# Reading an antibody interface on CusF

The antibody Fv in this tutorial covers a patch of strands and adjoining loops on CusF, a copper-binding protein from Alphaproteobacteria. Structures and binding changes alike come from a computer model's assessment of predicted interfaces, and none are measured.

Target sequence: MKGMSGMAGMDKKAPAAKTGQGVGVITAIDAKANKLTIQHGPIPAVGWPAMTVAFKANPPTLLRGLRVGQRIGFDVKTQGMAAEVTAVRPQ

Starting design: VH: EVQLLESGPELVRLGASVKVSCKASGYTSPLDVDYWVKQSHGKSLEWIGYIDPDFGIISYNQKFKGKATLTVDKSSSTAFMHLNSLTSEDSAVYYCARHVARPLTGRAVWYWGQGTSVTVSS VL: DIVMTQAAPSVPVTPGESVSISCRSSKSLLLPLYMFSLYWFLQRPGQSPQLLIYRASNRASGVPDRFSGSGSGTAFTLRISKVEAEDVGVYYCMQDLGGRLTFGGGTKLDVK

This is the structural model for those sequences.
């Protein structure tokens, strides 16, 4: 789901969304919080170096069948400090 | 701890090619990213590109596309940088460097080879 | 590319004194969790660079606590308290956003 937050009552323009593709290893899964933590290499399209980030999964069903330690490719969408994984591919 | 050992100094002719190697030993991780950096005499450091051998990703500084080619031999834990069509502007010290993607233990995030001096002569 | 600027090409210092080395970037280096894509290296004469500070403020393993990093956004500082003779060399700042590295021009610490 690609929603721009804060449409009602906003008095400033939201940061531009960026999308990209990364590769990495899953280091944590918190299904209750809908979070997927990935230790990943650089993601040039979103301006990130190699680092570890906890992502919101969108849709949350992406978390099904994933395991800690699994090597994945993934699609990411960032907006300001927010980050979502929008696709996951086993490696 | 990672140790990076580069090949020794090279004296090469204008228009020739050179291949610099970087052998990794000690602790390594499948998420280590191997970087190449140029330092011309009396100047700062300039990024050439990186290679992630475990995921098959290569990225170049646009300035070095067509000049540098990065490869890895995984079986020997050795990265290579090939420089073609050498000119005097290619004379420099070339470093390999490795970024540990995750500083879980507070360990150093960047390791460097000792540098390879390349001198291009006419 | 992100330009990294170290305005001072050299700084003379006497052992036991403290010194600060400045670095500015042409673009914010902000990452999630208030981290910054900024590193400090020391290159001693005839040697390769050695990591001192990662992500702006974190000392690398084995680096004495007389070295500290600070700053945010586009302005960063390396502080060396109680400078020792072995601290001689050139100090570089670096950023790694997007996996693309750029370095400052270096600041030589000239220890008497």
């Amino acid at each position: 789901m690609k929603g721009m937050s804060g449409m009602a009552g906003m008095d400033k323009k939201a940061p531009a969304a960026k999308t990209g593709q990364g590769v990495g290893v899953i280091t944590a899964i918190d299904a209750k919080a809908n979070k997927l933590t990935i230790q990943h290499g650089p993601i040039p399209a979103v301006g990130w170096p190699a680092m570890t980030v906890a992502f919101k999964a969108n849709p949350p069903t992406l978390l099904r069948g994933l395991r800690v330690g699994q090597r994945i490719g993934f699609d990411v969408k960032t907006q300001g400090m927010a980050a979502e994984v929008t696709a996951v591919r086993p490696q | 701890e990672v140790q990076l050992l580069e090949s020794g100094p090279e004296l090469v002719r204008l228009g020739a090619s050179v291949k610099v190697s970087c052998k990794a030993s000690g602790y390594t991780s499948p998420l280590d990213v191997d970087y190449w950096v140029k330092q011309s005499h009396g100047k700062s450091l300039e990024w050439i590109g990186y290679i992630d051998p475990d995921f098959g990703i290569i990225s170049y500084n646009q300035k070095f596309k067509g000049k540098a080619t990065l490869t890895v031999d995984k079986s020997s834990s050795t990265a290579f940088m090939h420089l073609n069509s050498l000119t005097s502007e290619d004379s420099a010290v070339y470093y390999c460097a490795r970024h540990v993607a995750r500083p879980l233990t507070g360990r150093a995030v960047w390791y460097w080879g000792q540098g390879t001096s390349v001198t291009v002569s006419s | 590319d992100i330009v990294m600027t170290q305005a001072a090409p050299s700084v003379p210092v006497t052992p036991g004194e403290s010194v600060s080395i400045s670095c500015r970037s042409s673009k914010s280096l902000l990452l999630p969790l208030y981290m910054f894509s900024l590193y400090w290296f020391l290159q001693r004469p005839g040697q390769s660079p050695q990591l001192l500070i990662y992500r702006a403020s974190n000392r690398a393993s084995g680096v004495p606590d007389r070295f500290s990093g600070s700053g945010s956004g586009t302005a960063f500082t390396l502080r060396i308290s109680k400078v020792e003779a072995e601290d001689v060399g050139v100090y570089y700042c670096m950023q790694d956003l997007g996996g693309r590295l750029t370095f400052g021009g270096g600041t030589k610490l000239d220890v008497k």

Numbering runs sequentially along each chain. H: and L: mark the antibody's heavy and light chains, and unprefixed residues belong to CusF. Each round alters the working design, the best so far, and is compared with it.

## Round 1

What happens with H:L31I/L:L31Q/L:G98D, spread over three loops?

Result: The variant comes out far behind in the prediction. Originally H:Leu31 rests on Val25 and Gln39, L:Leu31 rests on Pro49, and L:Gly98 forms backbone hydrogen bonds with Gly47 and Trp48. The variant cannot be placed reliably on the target, and no single substitution can be blamed.

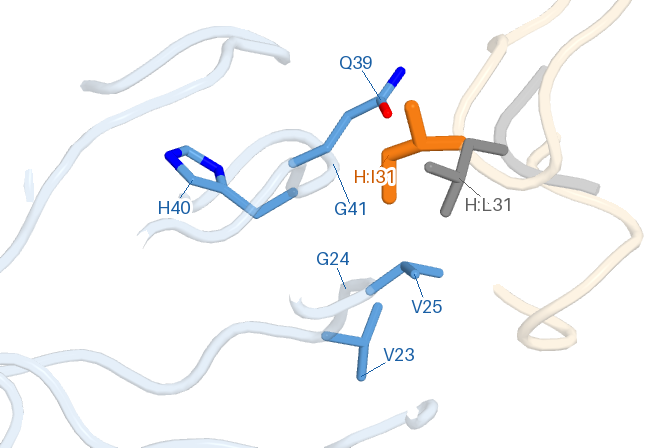
H:L31I near Val25 and Gln39, with the old side chain gray, the new one orange and target residues blue. Here and below, any dashes link polar atoms that lie close in one sampled model; only those that persist from model to model count as bonds in the text.

## Round 2

How does H:F55M fare in CDR-H2?

Result: It is predicted to weaken binding. The phenylalanine lies across Val23, Gly24, Arg71 and Gln91, whereas methionine reaches only Gly22 and Val23. Despite new contacts elsewhere, a flexible chain seems a poor replacement for a flat ring on these strands.

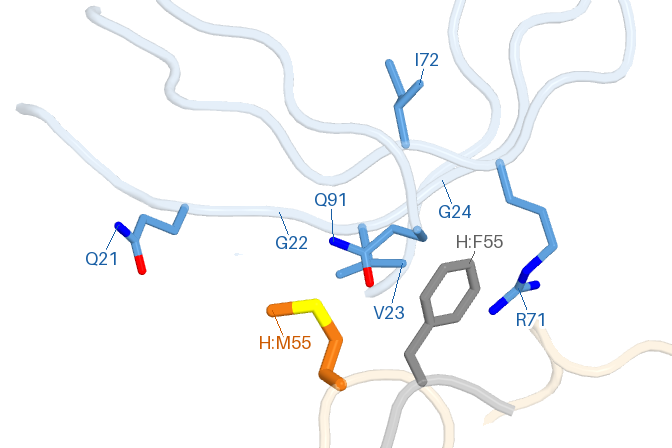
H:F55M with Gly22, Val23, Gly24, Arg71 and Gln91.

## Round 3

What does H:L31D do in CDR-H1?

Result: Predicted affinity decreases. Aspartate keeps the contact with Val25 but loses Gln39, and L:Pro32 parts from Met51. A short, charged side chain probably covers this spot less well than leucine and is costly to shield from water.

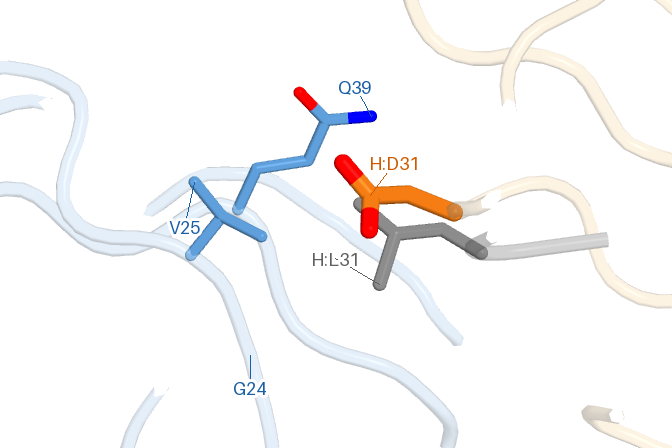
H:L31D with Val25 and Gln39.

## Round 4

What follows from H:Y35H?

Result: The variant is expected to be a weaker binder. The tyrosine only grazes Pro42, and histidine makes no lasting target contact, while H:Leu31 gains His40. These small changes do not explain the decline.

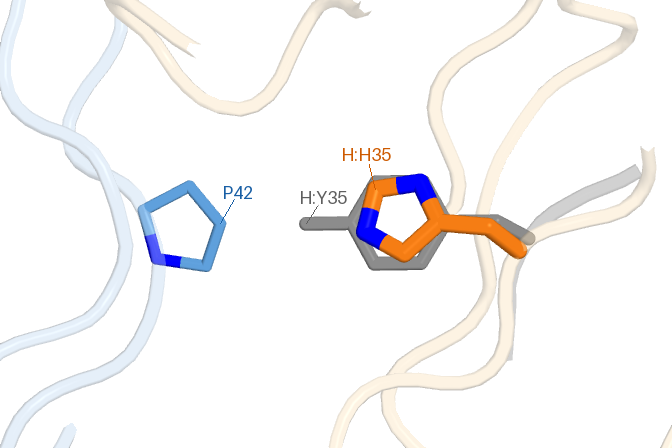
H:Y35H near Pro42.

## Round 5

How does H:R102A affect binding in CDR-H3?

Result: Predicted affinity increases greatly, and this becomes the working design. The arginine has no stable contact with CusF, but with alanine there, the backbone hydrogen-bonds to that of Thr52. Neighbouring H:Ala101 settles against Gln39, Ala50 and Met51.

Removing the long, charged side chain apparently lets the loop lie against the target strand. The gain comes even though L:Pro32 leaves Met51 and L:Arg55 loses its hydrogen bond to Ala50.

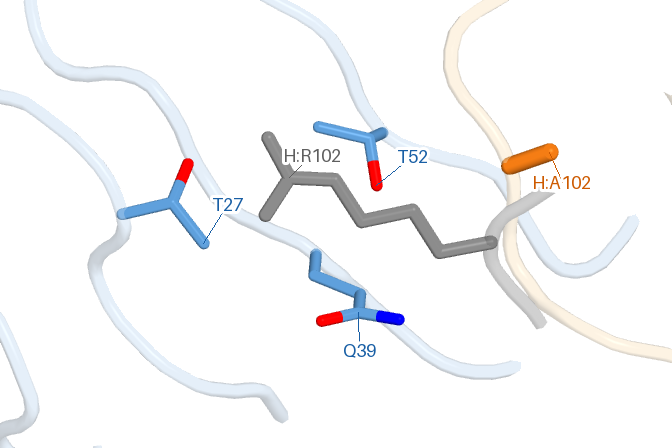
H:R102A with Thr27, Gln39 and Thr52.

## Round 6

What is the effect of L:G98W in CDR-L3?

Result: It is predicted to weaken binding severely. Glycine bonds to the backbone of Gly47 and Trp48, while the tryptophan variant has no dependable modelled position. Such a close approach may leave little room for a side chain, or require a backbone shape that glycine adopts most easily.

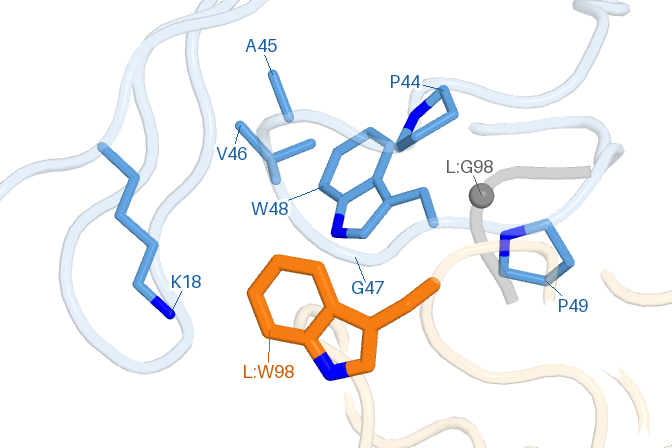
L:G98W with Gly47, Trp48 and Pro49.

## Round 7

Where does H:L104V/L:D96N/L:G98E leave the design?

Result: It falls far behind in the prediction. H:Leu104 contacts Met51 and Val53, but the shorter valine merely brushes Thr52. L:Asn96 stays on Pro49, as the aspartate does. L:Glu98 touches Pro44 and keeps the backbone bond to Gly47, but not to Trp48.

H:Ala101 also leaves Gln39 and Ala50. Both CDR3 loops are disturbed, so the cost cannot be assigned to one substitution.

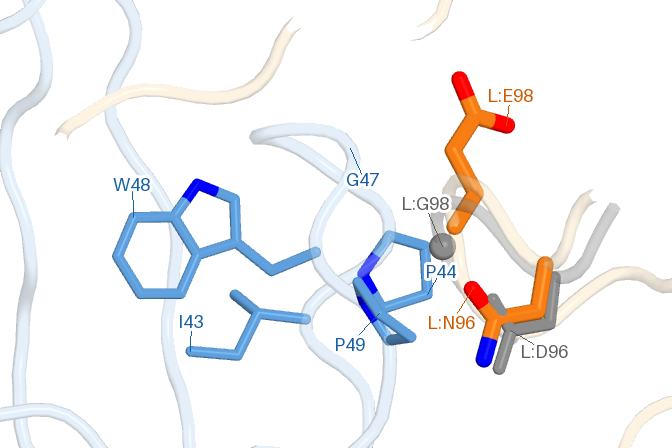
L:G98E and L:D96N with Pro44, Gly47, Trp48 and Pro49.

## Round 8

What comes of H:A102F/L:L30Y/L:D96R?

Result: A much weaker binder is expected. In the working design, H:Ala102 bonds to Thr52, L:Leu30 touches Met81 and L:Asp96 touches Pro49. All the replacements are larger, so crowding is plausible, but the variant's placement is too uncertain to show a cause.

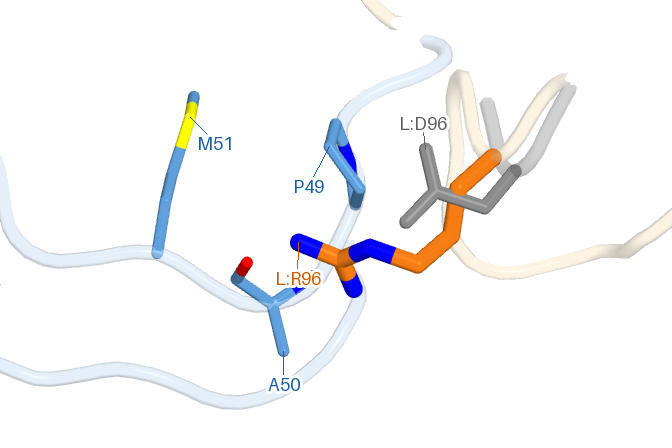
L:D96R with Pro49, Ala50 and Met51, the variant laid onto the earlier design's pose.

## Round 9

How does the prediction respond to H:F55W/H:A102K/L:G98F?

Result: The variant is predicted to bind far worse. H:Trp55 covers the same residues as phenylalanine. H:Lys102 still bonds to Thr52, though no longer backbone to backbone, and H:Ala101 loses its packing on Gln39 and Ala50. L:Phe98 touches Pro44 and Gly47 but gives up the Trp48 bond.

The altered backbone pairing makes H:Lys102 and L:Phe98 the likelier suspects, although this round separates none of the substitutions.

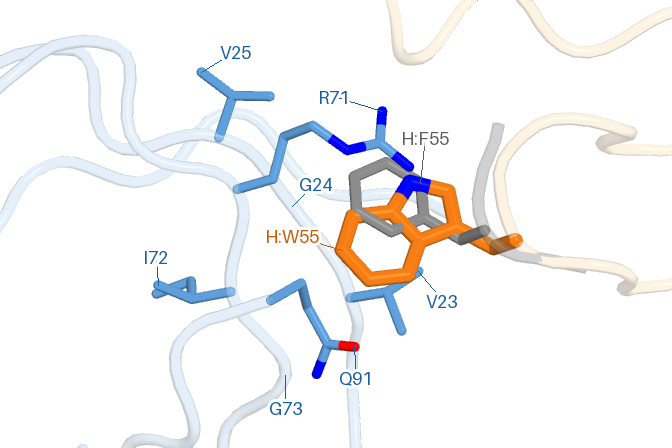
H:F55W with Val23, Gly24, Arg71 and Gln91.

## Round 10

What does L:P32I bring to CDR-L1?

Result: Predicted affinity drops sharply. Proline sits against Trp48, whereas isoleucine only skims Met81, and L:Gly98 loses its bond to Trp48. New contacts from L:Leu31 to Met51 and L:Leu33 to Met81 do not compensate. Proline's rigid ring may help hold the loop against Trp48.

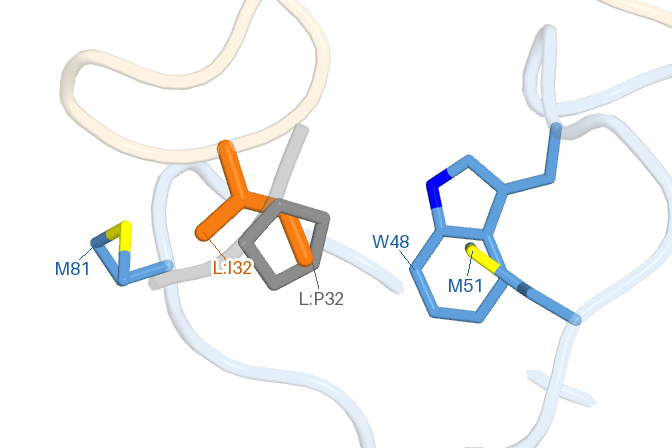
L:P32I with Trp48, Met51 and Met81.

## Round 11

How does H:A101F play out in CDR-H3?

Result: It is predicted to weaken binding greatly. Phenylalanine keeps alanine's packing on Gln39, Ala50 and Met51 and adds Thr52, but the backbone hydrogen bonds to Gln39 and Thr52 disappear. H:Ala102 and H:Pro103 lose Thr52 too, and H:Leu104 loses Met51. The ring probably props the loop away from the strand.

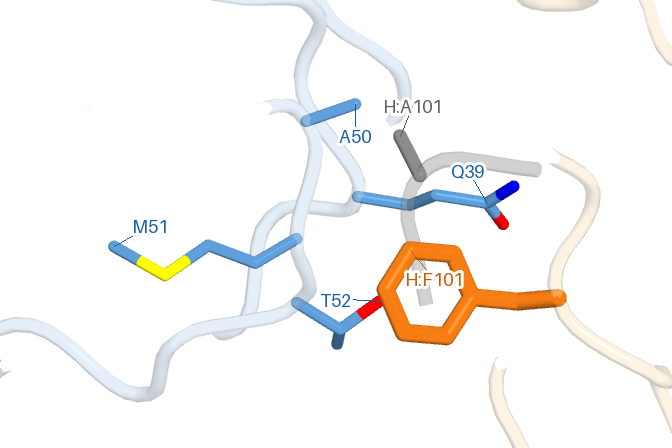
H:A101F with Gln39, Ala50, Met51 and Thr52, the old binder laid onto the new pose.

## Round 12

What happens with L:L33P in CDR-L1?

Result: This design comes out behind in the prediction. Leucine and proline both make only glancing contact with Met81, while H:Ala101 loses its packing on Gln39. The local contacts offer no clear explanation.

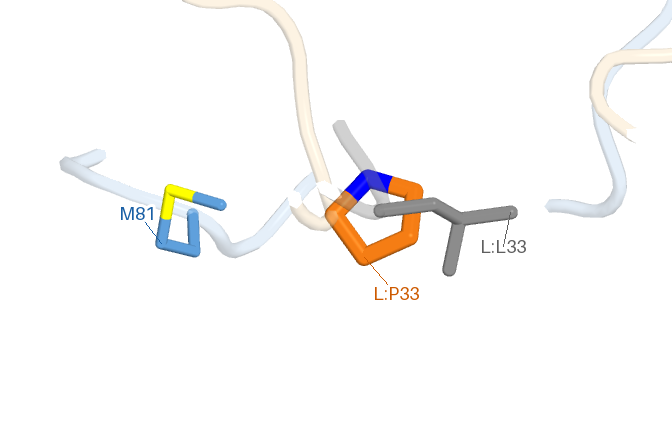
L:L33P near Met81.

## Round 13

What is the effect of H:D52F/H:A102G/L:L31I?

Result: The variant is predicted to bind better and becomes the working design. H:Asp52 hardly reaches Val23 and Gly41, whereas phenylalanine packs against both. H:Gly102 preserves the backbone bond to Thr52, L:Ile31 stays on Pro49, and L:Pro32 regains Met51.

In exchange, H:Ala101 stops packing on Gln39, L:Asp96 leaves Pro49, and L:Gly98 loses its bond to Gly47. Trading a charge for a ring beside a nonpolar surface could explain the gain, but none of these substitutions is tested alone.

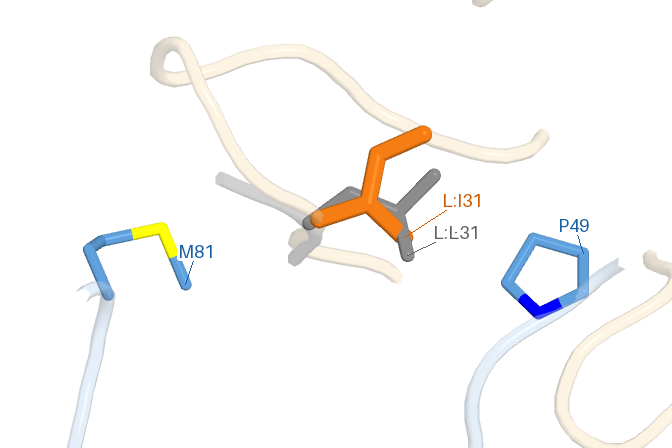
L:L31I with Pro49 and Met81.

## Round 14

How does H:L31I/H:A101T/L:P32I compare?

Result: Predicted affinity is essentially unchanged, and the working design stays. H:Ile31 keeps leucine's contacts with Val25 and Gln39. H:Thr101 adds a hydrogen bond to Gln39, but both it and H:Gly102 lose their backbone bonds to Thr52. L:Ile32 holds Trp48 and exchanges Met51 for Val53. With further contacts shifting elsewhere, gains and losses seem to cancel.

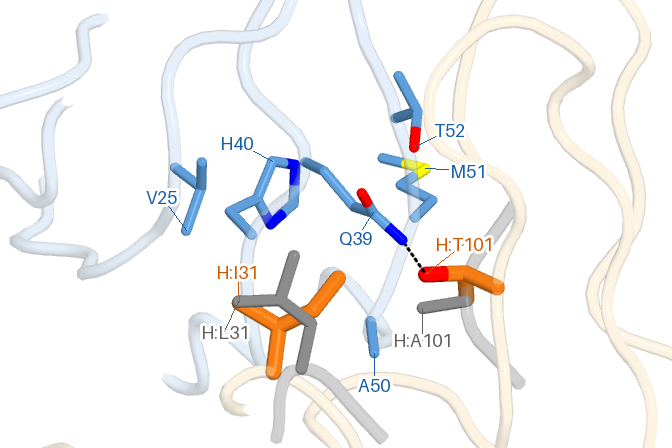
H:A101T and H:L31I with Val25, Gln39, Ala50 and Thr52.

## Round 15

What does L:P32I do alone in this working design?

Result: The variant is expected to be a weaker binder. Isoleucine leaves proline's partners, Trp48 and Met51, for Met81. L:Ile31 picks up Met51, but H:Leu104 loses it. The heavy-chain substitutions of round 14 may therefore have together offset a cost at this position.

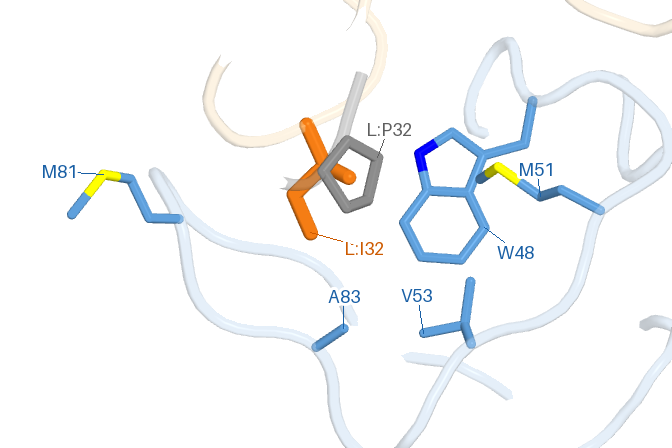
L:P32I with Trp48, Met51 and Met81.

## The best design

The round 13 design is the best overall, carrying H:D52F/H:R102G/L:L31I relative to the start. It is predicted to bind far better than the starting design, and its interface is modelled with confidence.

Final design: VH: EVQLLESGPELVRLGASVKVSCKASGYTSPLDVDYWVKQSHGKSLEWIGYIFPDFGIISYNQKFKGKATLTVDKSSSTAFMHLNSLTSEDSAVYYCARHVAGPLTGRAVWYWGQGTSVTVSS VL: DIVMTQAAPSVPVTPGESVSISCRSSKSLLIPLYMFSLYWFLQRPGQSPQLLIYRASNRASGVPDRFSGSGSGTAFTLRISKVEAEDVGVYYCMQDLGGRLTFGGGTKLDVK

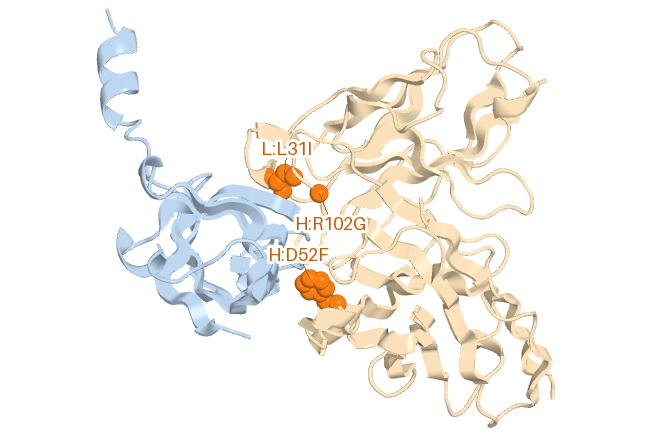
The whole final complex, with CusF pale blue, the binder pale orange and side chains that differ from the start as orange spheres.

## What CusF wants from a binder

The predictions favor close backbone contact. Small residues at H:101 and H:102 suit the approach to Gln39 and Thr52, with alanine at the first and alanine or glycine at the second. L:Gly98 pairs with the Trp48 backbone, and every variant replacing it comes out far behind, though only tryptophan is tested alone.

Around these anchors, the modelled interface favors nonpolar side chains. H:Phe55 covers Val23, Gly24 and Arg71, H:Leu31 covers Val25 and Gln39, and L:Pro32 meets Trp48 and Met51. The best design also places H:Phe52 on Val23 and Gly41, H:Tyr50 on Pro42, H:Leu104 on Met51, L:Ile31 on Pro49, and L:Leu30 and L:Tyr34 on Met81. H:Asp54 adds a salt bridge to Arg71.

The predictions argue against bulky side chains at the backbone anchors, aspartate at H:31, methionine at H:55, histidine at H:35, proline at L:33, and swapping L:Pro32 for isoleucine on its own.